The target is a TonB C-terminal domain-containing protein from Flavobacteriales.

Target sequence: MKKLLIFAVLMTSVNIFSQEAASANQEKIDINNTIYEDIPDKAEFPGGINAFRNNFSQTFKAGKVNGRGQIKSEVRFVVDQQGMITDITTIGENKSMNKEMERAIKAMSKTKWIPAKIDGQPVKFRFKLPITINLEN

Starting minibinder: DAIEKEPNGDYRVRNRITVTVRDDGGELEQATAPGTAIVKGTLADAEEAEKELINALFREAMRLINQMQ

The predicted pose of the binder on its target:
Amino acid sequence: MKKLLIFAVLMTSVNIFSQEAASANQEKIDINNTIYEDIPDKAEFPGGINAFRNNFSQTFKAGKVNGRGQIKSEVRFVVDQQGMITDITTIGENKSMNKEMERAIKAMSKTKWIPAKIDGQPVKFRFKLPITINLEN
Amino acid sequence: DAIEKEPNGDYRVRNRITVTVRDDGGELEQATAPGTAIVKGTLADAEEAEKELINALFREAMRLINQMQ
Repeated sequence: MKKLLIFAVLMTSVNIFSQEAASANQEKIDINNTIYEDIPDKAEFPGGINAFRNNFSQTFKAGKVNGRGQIKSEVRFVVDQQGMITDITTIGENKSMNKEMERAIKAMSKTKWIPAKIDGQPVKFRFKLPITINLEN
Repeated sequence: DAIEKEPNGDYRVRNRITVTVRDDGGELEQATAPGTAIVKGTLADAEEAEKELINALFREAMRLINQMQ
């Protein structure tokens, strides 16, 4: 009984200290190195989603896409804590569609975004733009 | 079929694009834009005009999506 009580007290004290230190350390590392996707204060293009879509439509050259019928691509990029685009990637089976999706986002990357925030602090945010086009005669 | 030669020697360029986009809020939005161009010149001129027509139709489809939502 006395040995079990001493062990329980030591475990409680170590746990409290370890949890606070680990929590603080993990929280700082997580915020700086974490890319968020589903948060209320998401990254915003200046003028909002309509301005983004308009600028994208003026930039994207659909005539460079090879193929007909249904063509799908999703471009993904990170808006960093300074509002700058990084880490542009695509998912799709049509190589020319993917290439043009990436080129269009890169061509728009000079525009500074309003970064995503958690509790007022800027965070990295992954923006996803899935587009399907159906080209028919 | 997208490029047809007219009896007078002109080329008729026809296309139709449907664009589907999902904004980061998760809603699916879609619009269709048809178009036709008459091209004087060579088949190569008509092929370039088709690319430019498709560019214009994509812009129009995206404009319609923005207006409706």

Every structure and binding outcome described here is computed, and none is measured by experiment.

The first variant combines V21W, D23E and F58Y. V21 and D23, on the binder's second strand, only graze the target, while F58, on its helix, sits among target F56, S57, F60, A62, I131 and I133. The result is a predicted loss, so the starting design remains the parent, the best design so far. W21 and E23 both add contacts, including a salt bridge from E23 to target R53, but Y58 lets go of target F56 and I131. A hydroxyl may suit this largely nonpolar pocket poorly, though the three edits cannot be separated.

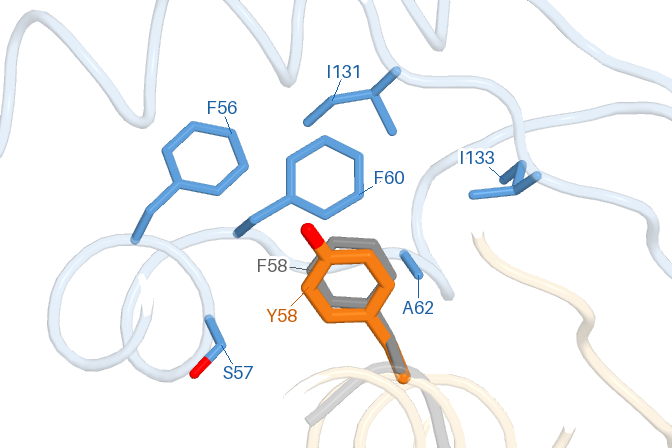
F58Y among target F56, S57, F60, A62, I131 and I133, with the old side chain gray, the new one orange and target residues blue. Dashes in these pictures mark polar contacts in a single prediction; the text goes by what most predictions agree on, which may be fewer bonds.

N15A shortens a second-strand residue that brushes target R68, E136 and N137. Predicted binding is essentially unchanged, and the parent stays. A15 has no lasting contact with the target, and binder F58 slips off target I131. The asparagine's amide probably contributes little.

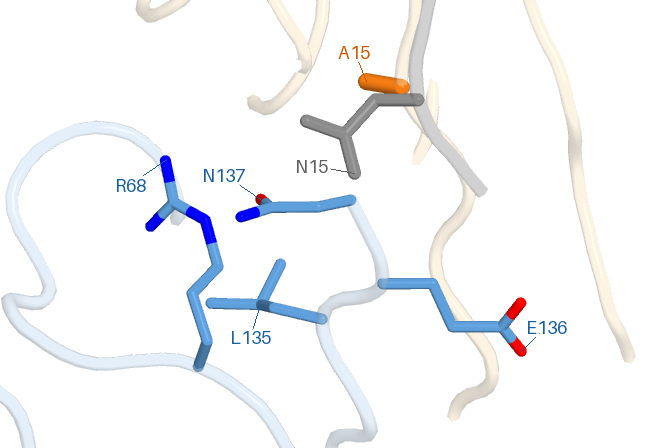
N15A beside target R68, L135, E136 and N137.

R16Q, I17R and R59L come together. On the binder's strand, R16 meets target E136 through both a backbone hydrogen bond and a salt bridge, and I17 lies against target I133 and L135. On the helix, R59 rests on target S57 and Q58. This variant takes a large predicted loss and is dropped. It cannot be placed reliably on the target, so its contacts are unknown. One plausible cause is the charge that I17R brings to a hydrophobic patch, but the other edits may share the blame.

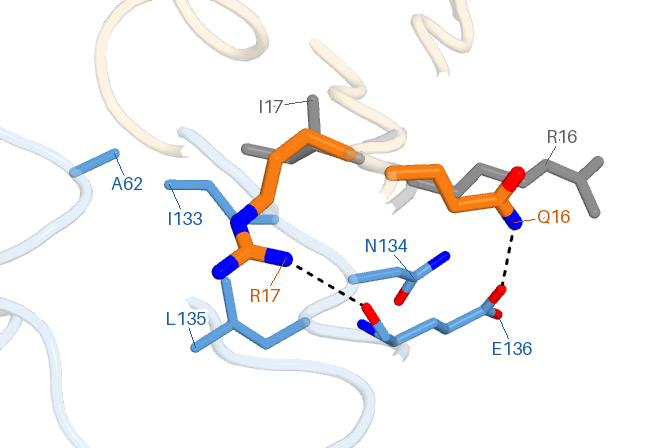
I17R and R16Q with target A62, I133, N134, L135 and E136.

E29I replaces a glutamate on the binder's third strand that forms a salt bridge with target R53. It gives a predicted gain and becomes the parent. I29 only skims R53, but binder I65 now settles against that arginine. Giving up the ion pair may free R53 to lie along the helix, where the nonpolar part of its long side chain can be covered.

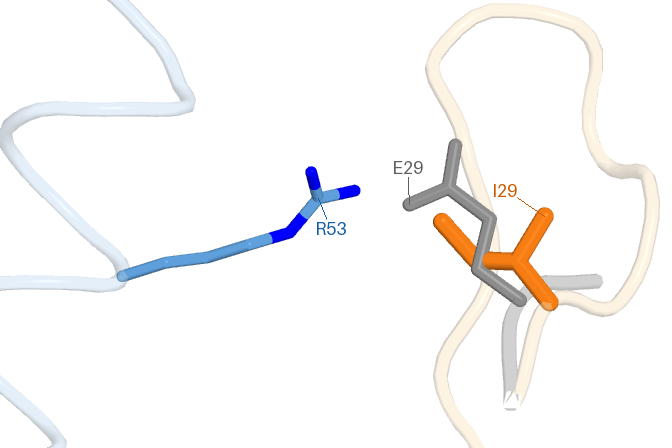
E29I next to target R53.

The next variant carries V19I, D23L and D24L. Binder V19 lightly touches target I131, T132 and I133, D23 grazes target R53, and the loop residue D24 has a salt bridge to target K42. A predicted loss follows, and the edits are discarded. All three new side chains make only glancing contact, the salt bridge is gone, and binder R22 loses its hold on target R53 and P130. The added hydrophobic groups seem to find nowhere to bury themselves and may disturb the end of the strand.

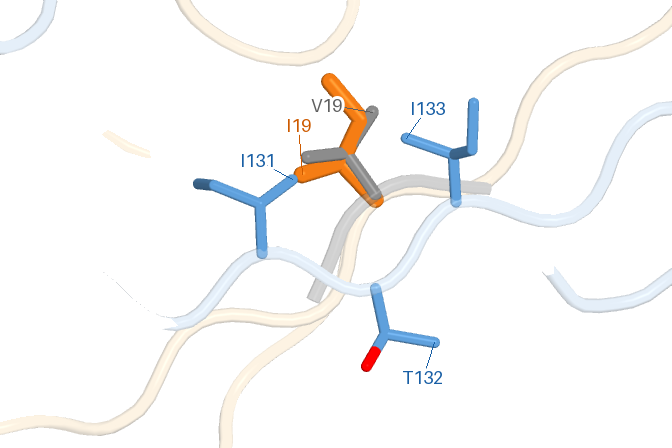
V19I opposite target I131, T132 and I133.

D24R reverses the charge of the loop aspartate that pairs with target K42. The prediction holds level, and the edit is not kept. R24 leans on target I49 instead. Either the salt bridge is worth little, as is common for exposed ion pairs, or the new contact makes up for it.

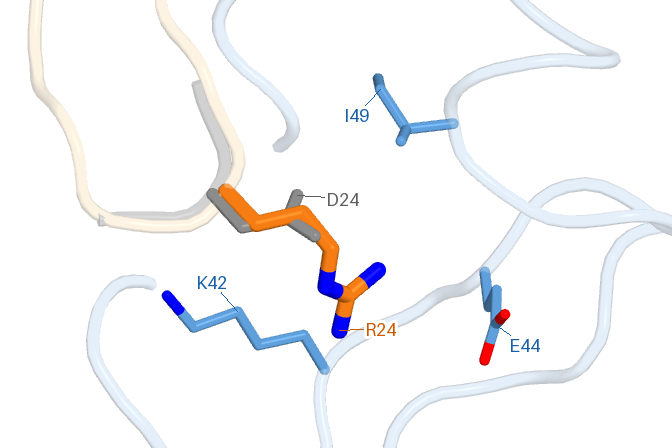
D24R with target K42, E44 and I49.

V19A, V21F and E50Q alter two strand valines, which between them skim target R53 and P130 through I133, and a helix glutamate that forms a salt bridge with target R68. The predicted loss is large, and the parent stands. F21 reaches target R53, L129 and I131, A19 stays at the margin, and Q50 merely brushes target R68. Both aromatic replacements at binder position 21 add contacts yet belong to losing variants, which hints that bulk there strains the strand pairing. The missing salt bridge is another possible cause.

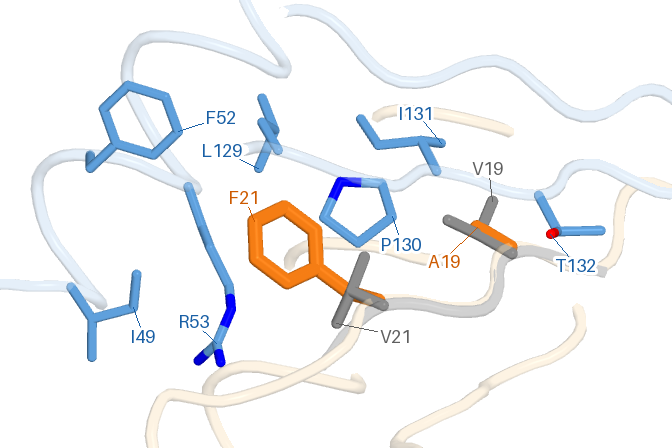
V21F and V19A near target I49, F52, R53 and L129 through T132.

R22P edits a second-strand residue that rests on target P130 and hydrogen-bonds through its backbone to target R53. The outcome is a predicted gain, and the edit is carried forward. P22 keeps both contacts, while binder V21 closes onto target I131 and binder N66 gains a hydrogen bond to R53. Proline restricts the backbone, so it may hold this stretch in a shape that already fits the target.

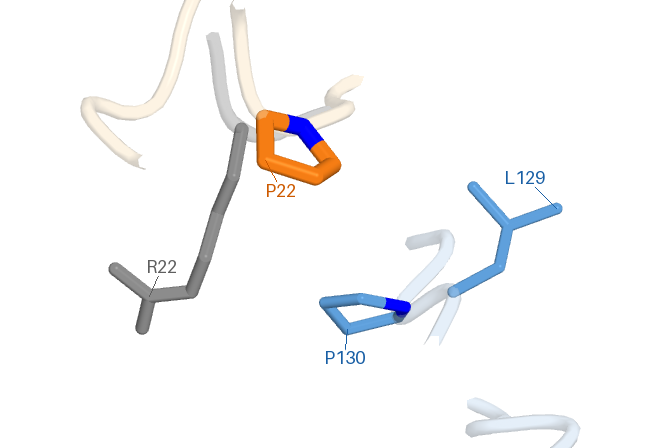
R22P beside target L129 and P130.

I17L, A37V and K51E are made at once. Binder I17 lies on target I133 and L135, A37 on the third strand has no regular partner in the target, and K51 on the helix touches target G63. Together they bring a predicted gain, and all three enter the parent. L17 keeps only L135, which binder N15 now also contacts, and V37 remains off the interface. E51 keeps G63 and adds packing and a salt bridge with target K64. Swapping a positive charge for a negative one beside that lysine is an appealing explanation, but it is not tested alone.

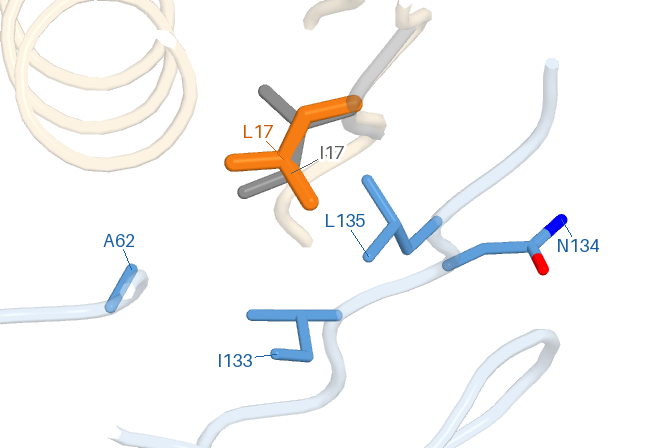
I17L with target A62, I133, N134 and L135.

N15L puts a hydrophobic side chain where the parent's asparagine now meets target L135. There is neither a predicted gain nor a loss, so N15 stays. L15 touches the same leucine. Taken with N15A, this suggests that the position is fairly indifferent to size and polarity.

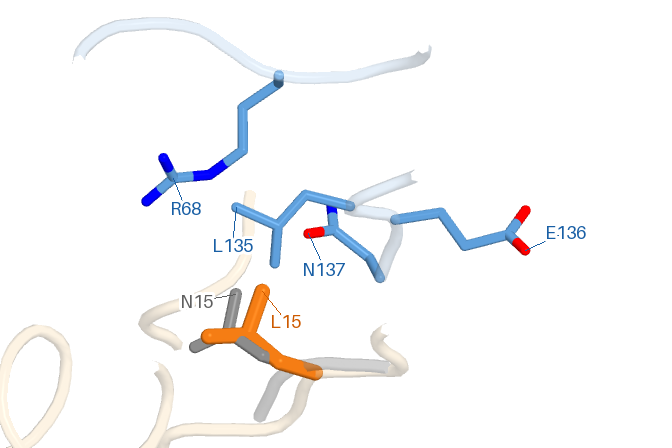
N15L near target R68, L135, E136 and N137.

R16M takes the charge off the strand residue that engages target E136 by packing, a salt bridge and a backbone hydrogen bond. Predicted binding stays about the same, as does the parent. M16 preserves the packing and the backbone bond, so the salt bridge appears dispensable.

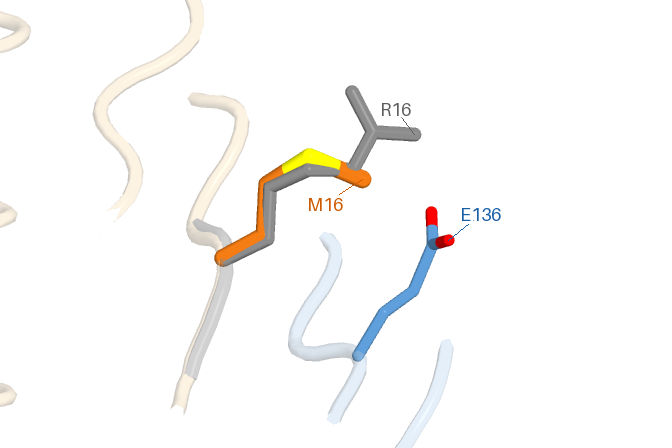
R16M opposite target E136.

V19A, now on its own, trims the valine that grazes target I131, T132 and I133. It makes no clear difference to the prediction and is set aside. A19 retains only a faint contact with T132; elsewhere, binder P22 picks up target L129 and binder N15 leaves target L135. The earlier large loss involving V19A therefore more likely reflects V21F, E50Q or the combination.

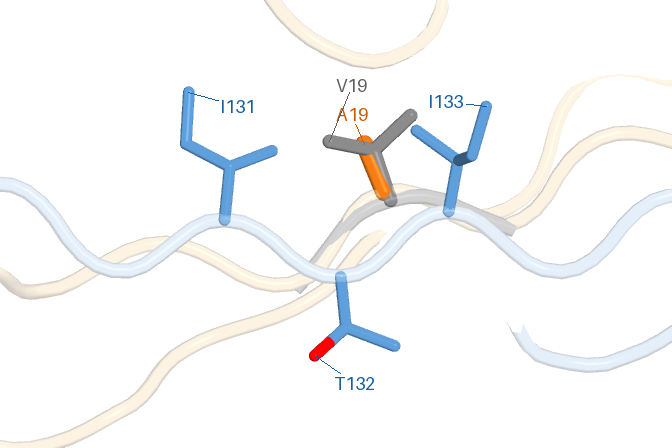
V19A alongside target I131, T132 and I133.

Another variant joins A2L, L17F and E50S. In the parent, A2 in the N-terminal loop touches target N137, L17 sits on target L135, and E50 pairs with target R68. The set produces a predicted loss and is not adopted. F17 spreads across target A62, I133 and L135, but L2 hardly reaches N137 and S50 falls out of contact. Binder R16 also loses its backbone bond to target E136, which pairs with binder D1 instead, and binder F58 comes off I133. The larger ring may crowd its neighbours, although the lost salt bridge could matter as well.

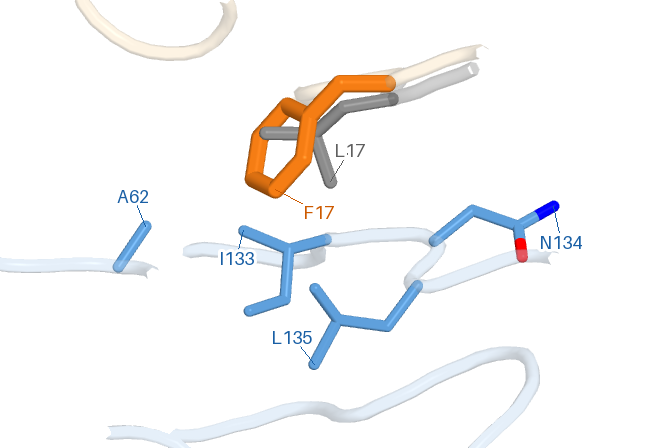
L17F among target A62, I133, N134 and L135.

M62L changes a helix residue lying against target R53 and S57. The variant is predicted to be on a par with the parent, which keeps its methionine. L62 holds S57 but not R53, and binder P22 gains target L129. Other binder residues also contact R53, which may be why a shorter side chain is tolerated here.

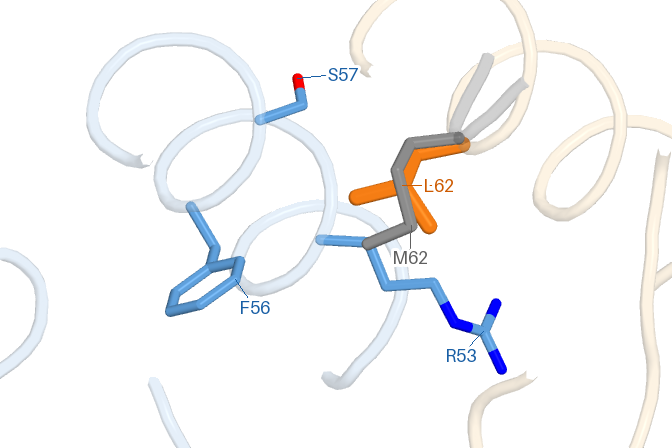
M62L with target R53, F56 and S57.

D10N, N55D and Q69N form the next variant. Binder D10 makes no consistent target contact, N55 on the helix touches target K61 and hydrogen-bonds to the backbone of target A62 and G63, and the terminal Q69 brushes target N50 and R53. The predicted outcome is a tie, and none of the edits is kept. N10 stays out of contact, D55 keeps the same partners, and N69 bonds to N50. Meanwhile, binder D24 loses its salt bridge and binder E51 its packing on target K64, so small effects may be cancelling.

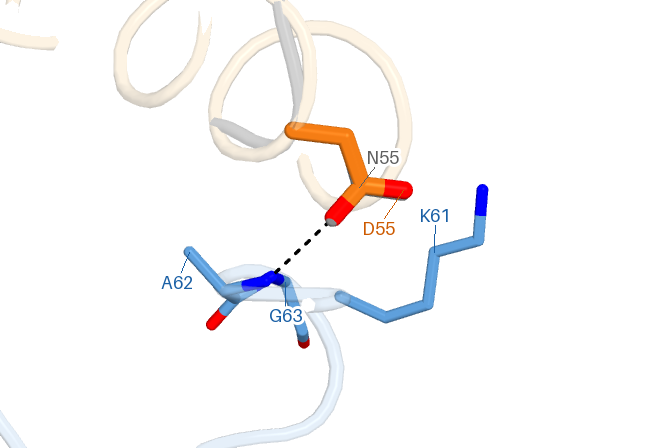
N55D beside target K61, A62 and G63.

I65E places an acid on the helix where isoleucine lies against target R53. This is a predicted loss, and I65 is retained. E65 forms no salt bridge with the arginine, nor any other steady target contact. Binder Q69 takes up R53 instead, and binder D24 loses its bonds to target K42. As with E29I, the likely lesson is that nonpolar cover suits this side of R53 better than an opposite charge does.

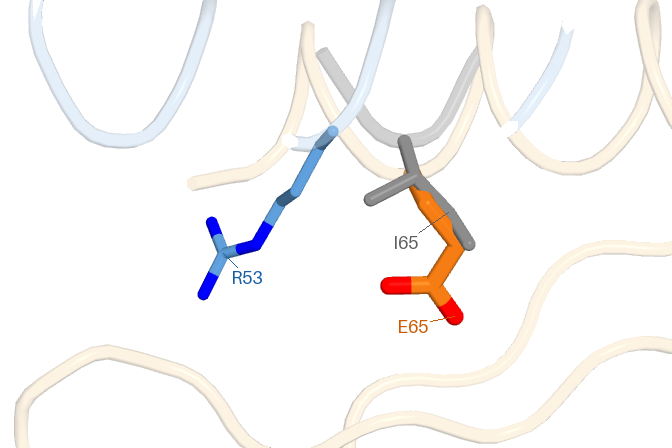
I65E near target R53.

R16N puts a short, neutral side chain in place of the arginine that pairs with target E136. The prediction shows no real change, and the parent carries on. N16 gives up both the packing and the salt bridge, leaving just the backbone hydrogen bond. Together with R16M, this points to the main chain as the part of this residue that matters.

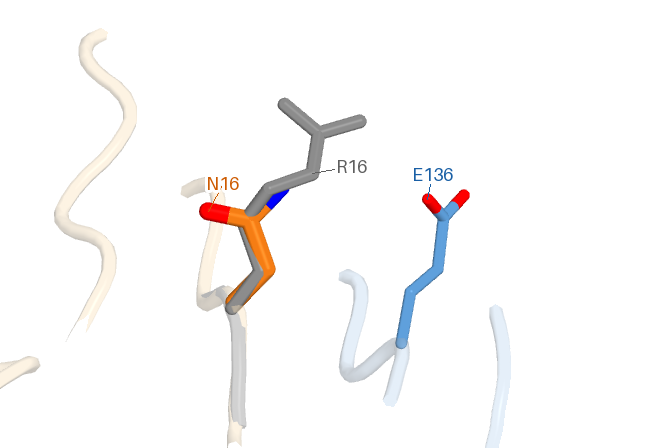
R16N across from target E136.

V19T, I54V and N66W span the strand and the helix. Binder V19 skims target I131 through I133, I54 contacts target A62, G63 and L135, and N66 both touches and hydrogen-bonds to target N50 and R53. The variant shows a predicted loss and is left behind. T19 remains marginal, V54 no longer reaches L135, and W66 lies on R53 without either hydrogen bond. Binder D24 also switches from target K42 to R53. Either helix edit could plausibly account for the loss, but neither is isolated.

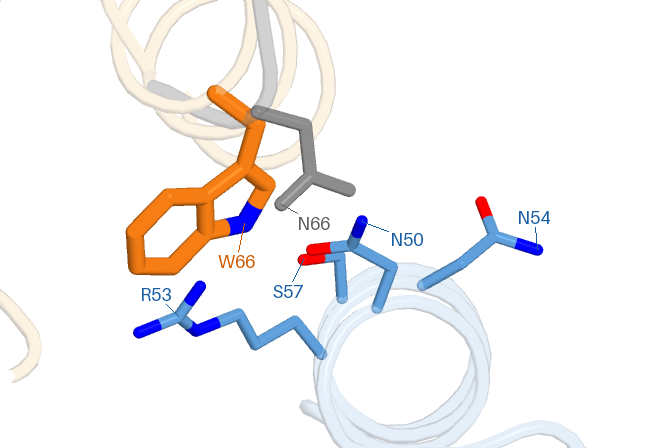
N66W with target N50, R53, N54 and S57.

F58E exchanges the helix phenylalanine, seated among target F56, S57, F60, A62 and I133, for glutamate. A predicted loss results, and F58 stays. E58 hydrogen-bonds to S57 and still touches F60 and A62, but it leaves F56 and I133. The new bond probably cannot repay the lost hydrophobic contact and the cost of drawing a charge out of water.

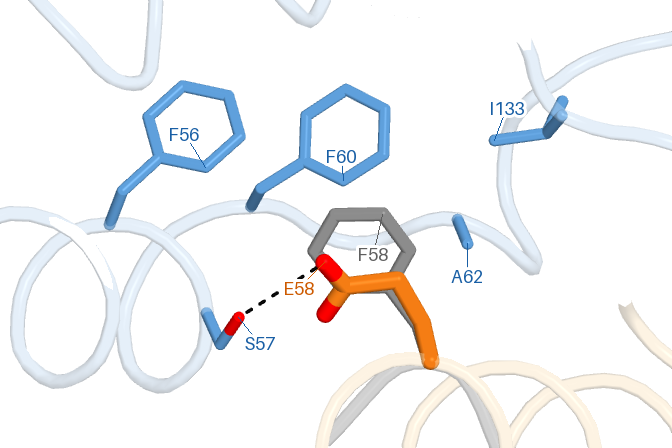
F58E among target F56, S57, F60, A62 and I133.

The best design overall carries I17L, R22P, E29I, A37V and K51E. It represents a large predicted gain over the start, and its interface is modelled with confidence.

Final sequence: DAIEKEPNGDYRVRNRLTVTVPDDGGELIQATAPGTVIVKGTLADAEEAEEELINALFREAMRLINQMQ

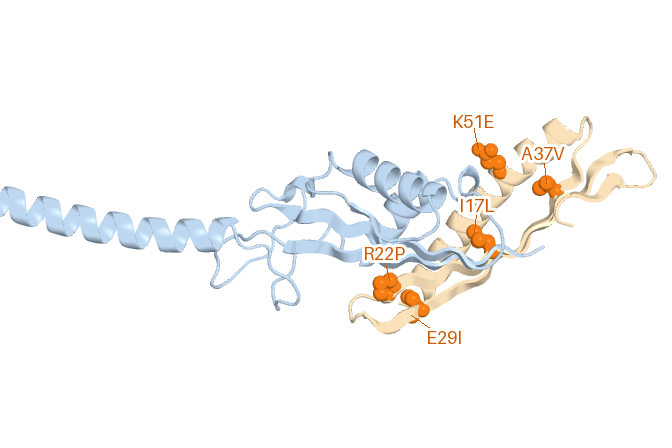
The whole final complex, with the target pale blue, the binder pale orange and the side chains that differ from the start as orange spheres.

For this target, the predictions favor a binder that pairs a strand with the target's strand and lays a helix beside it. Binder positions 16, 18 and 20 supply backbone hydrogen bonds to target E136, N134 and T132. Along the binder's strand, the preferred side chains are aliphatic at 17, facing target L135, compact at 21, and proline at 22, over target P130. Positions 15, 16, 19 and 24 tolerate the single edits tried there.

On the helix, the favored design fills the pocket around target F56, F60 and I133 with F58, supported by I54. Binder N55 and N66 offer hydrogen bonds to the target backbone, and the acids E50 and E51 face target R68 and K64. Target R53 is better served by nonpolar residues at binder positions 29 and 65 than by glutamates, while methionine and leucine fare alike at 62.

The clearest things to avoid are glutamates at binder positions 29, 58 and 65. With less certainty, because the evidence comes from combined edits, the predictions also disfavor aromatic bulk at 17 or 21, arginine at 17, tyrosine at 58, removing the acid at 50, a shorter side chain at 54 and tryptophan at 66.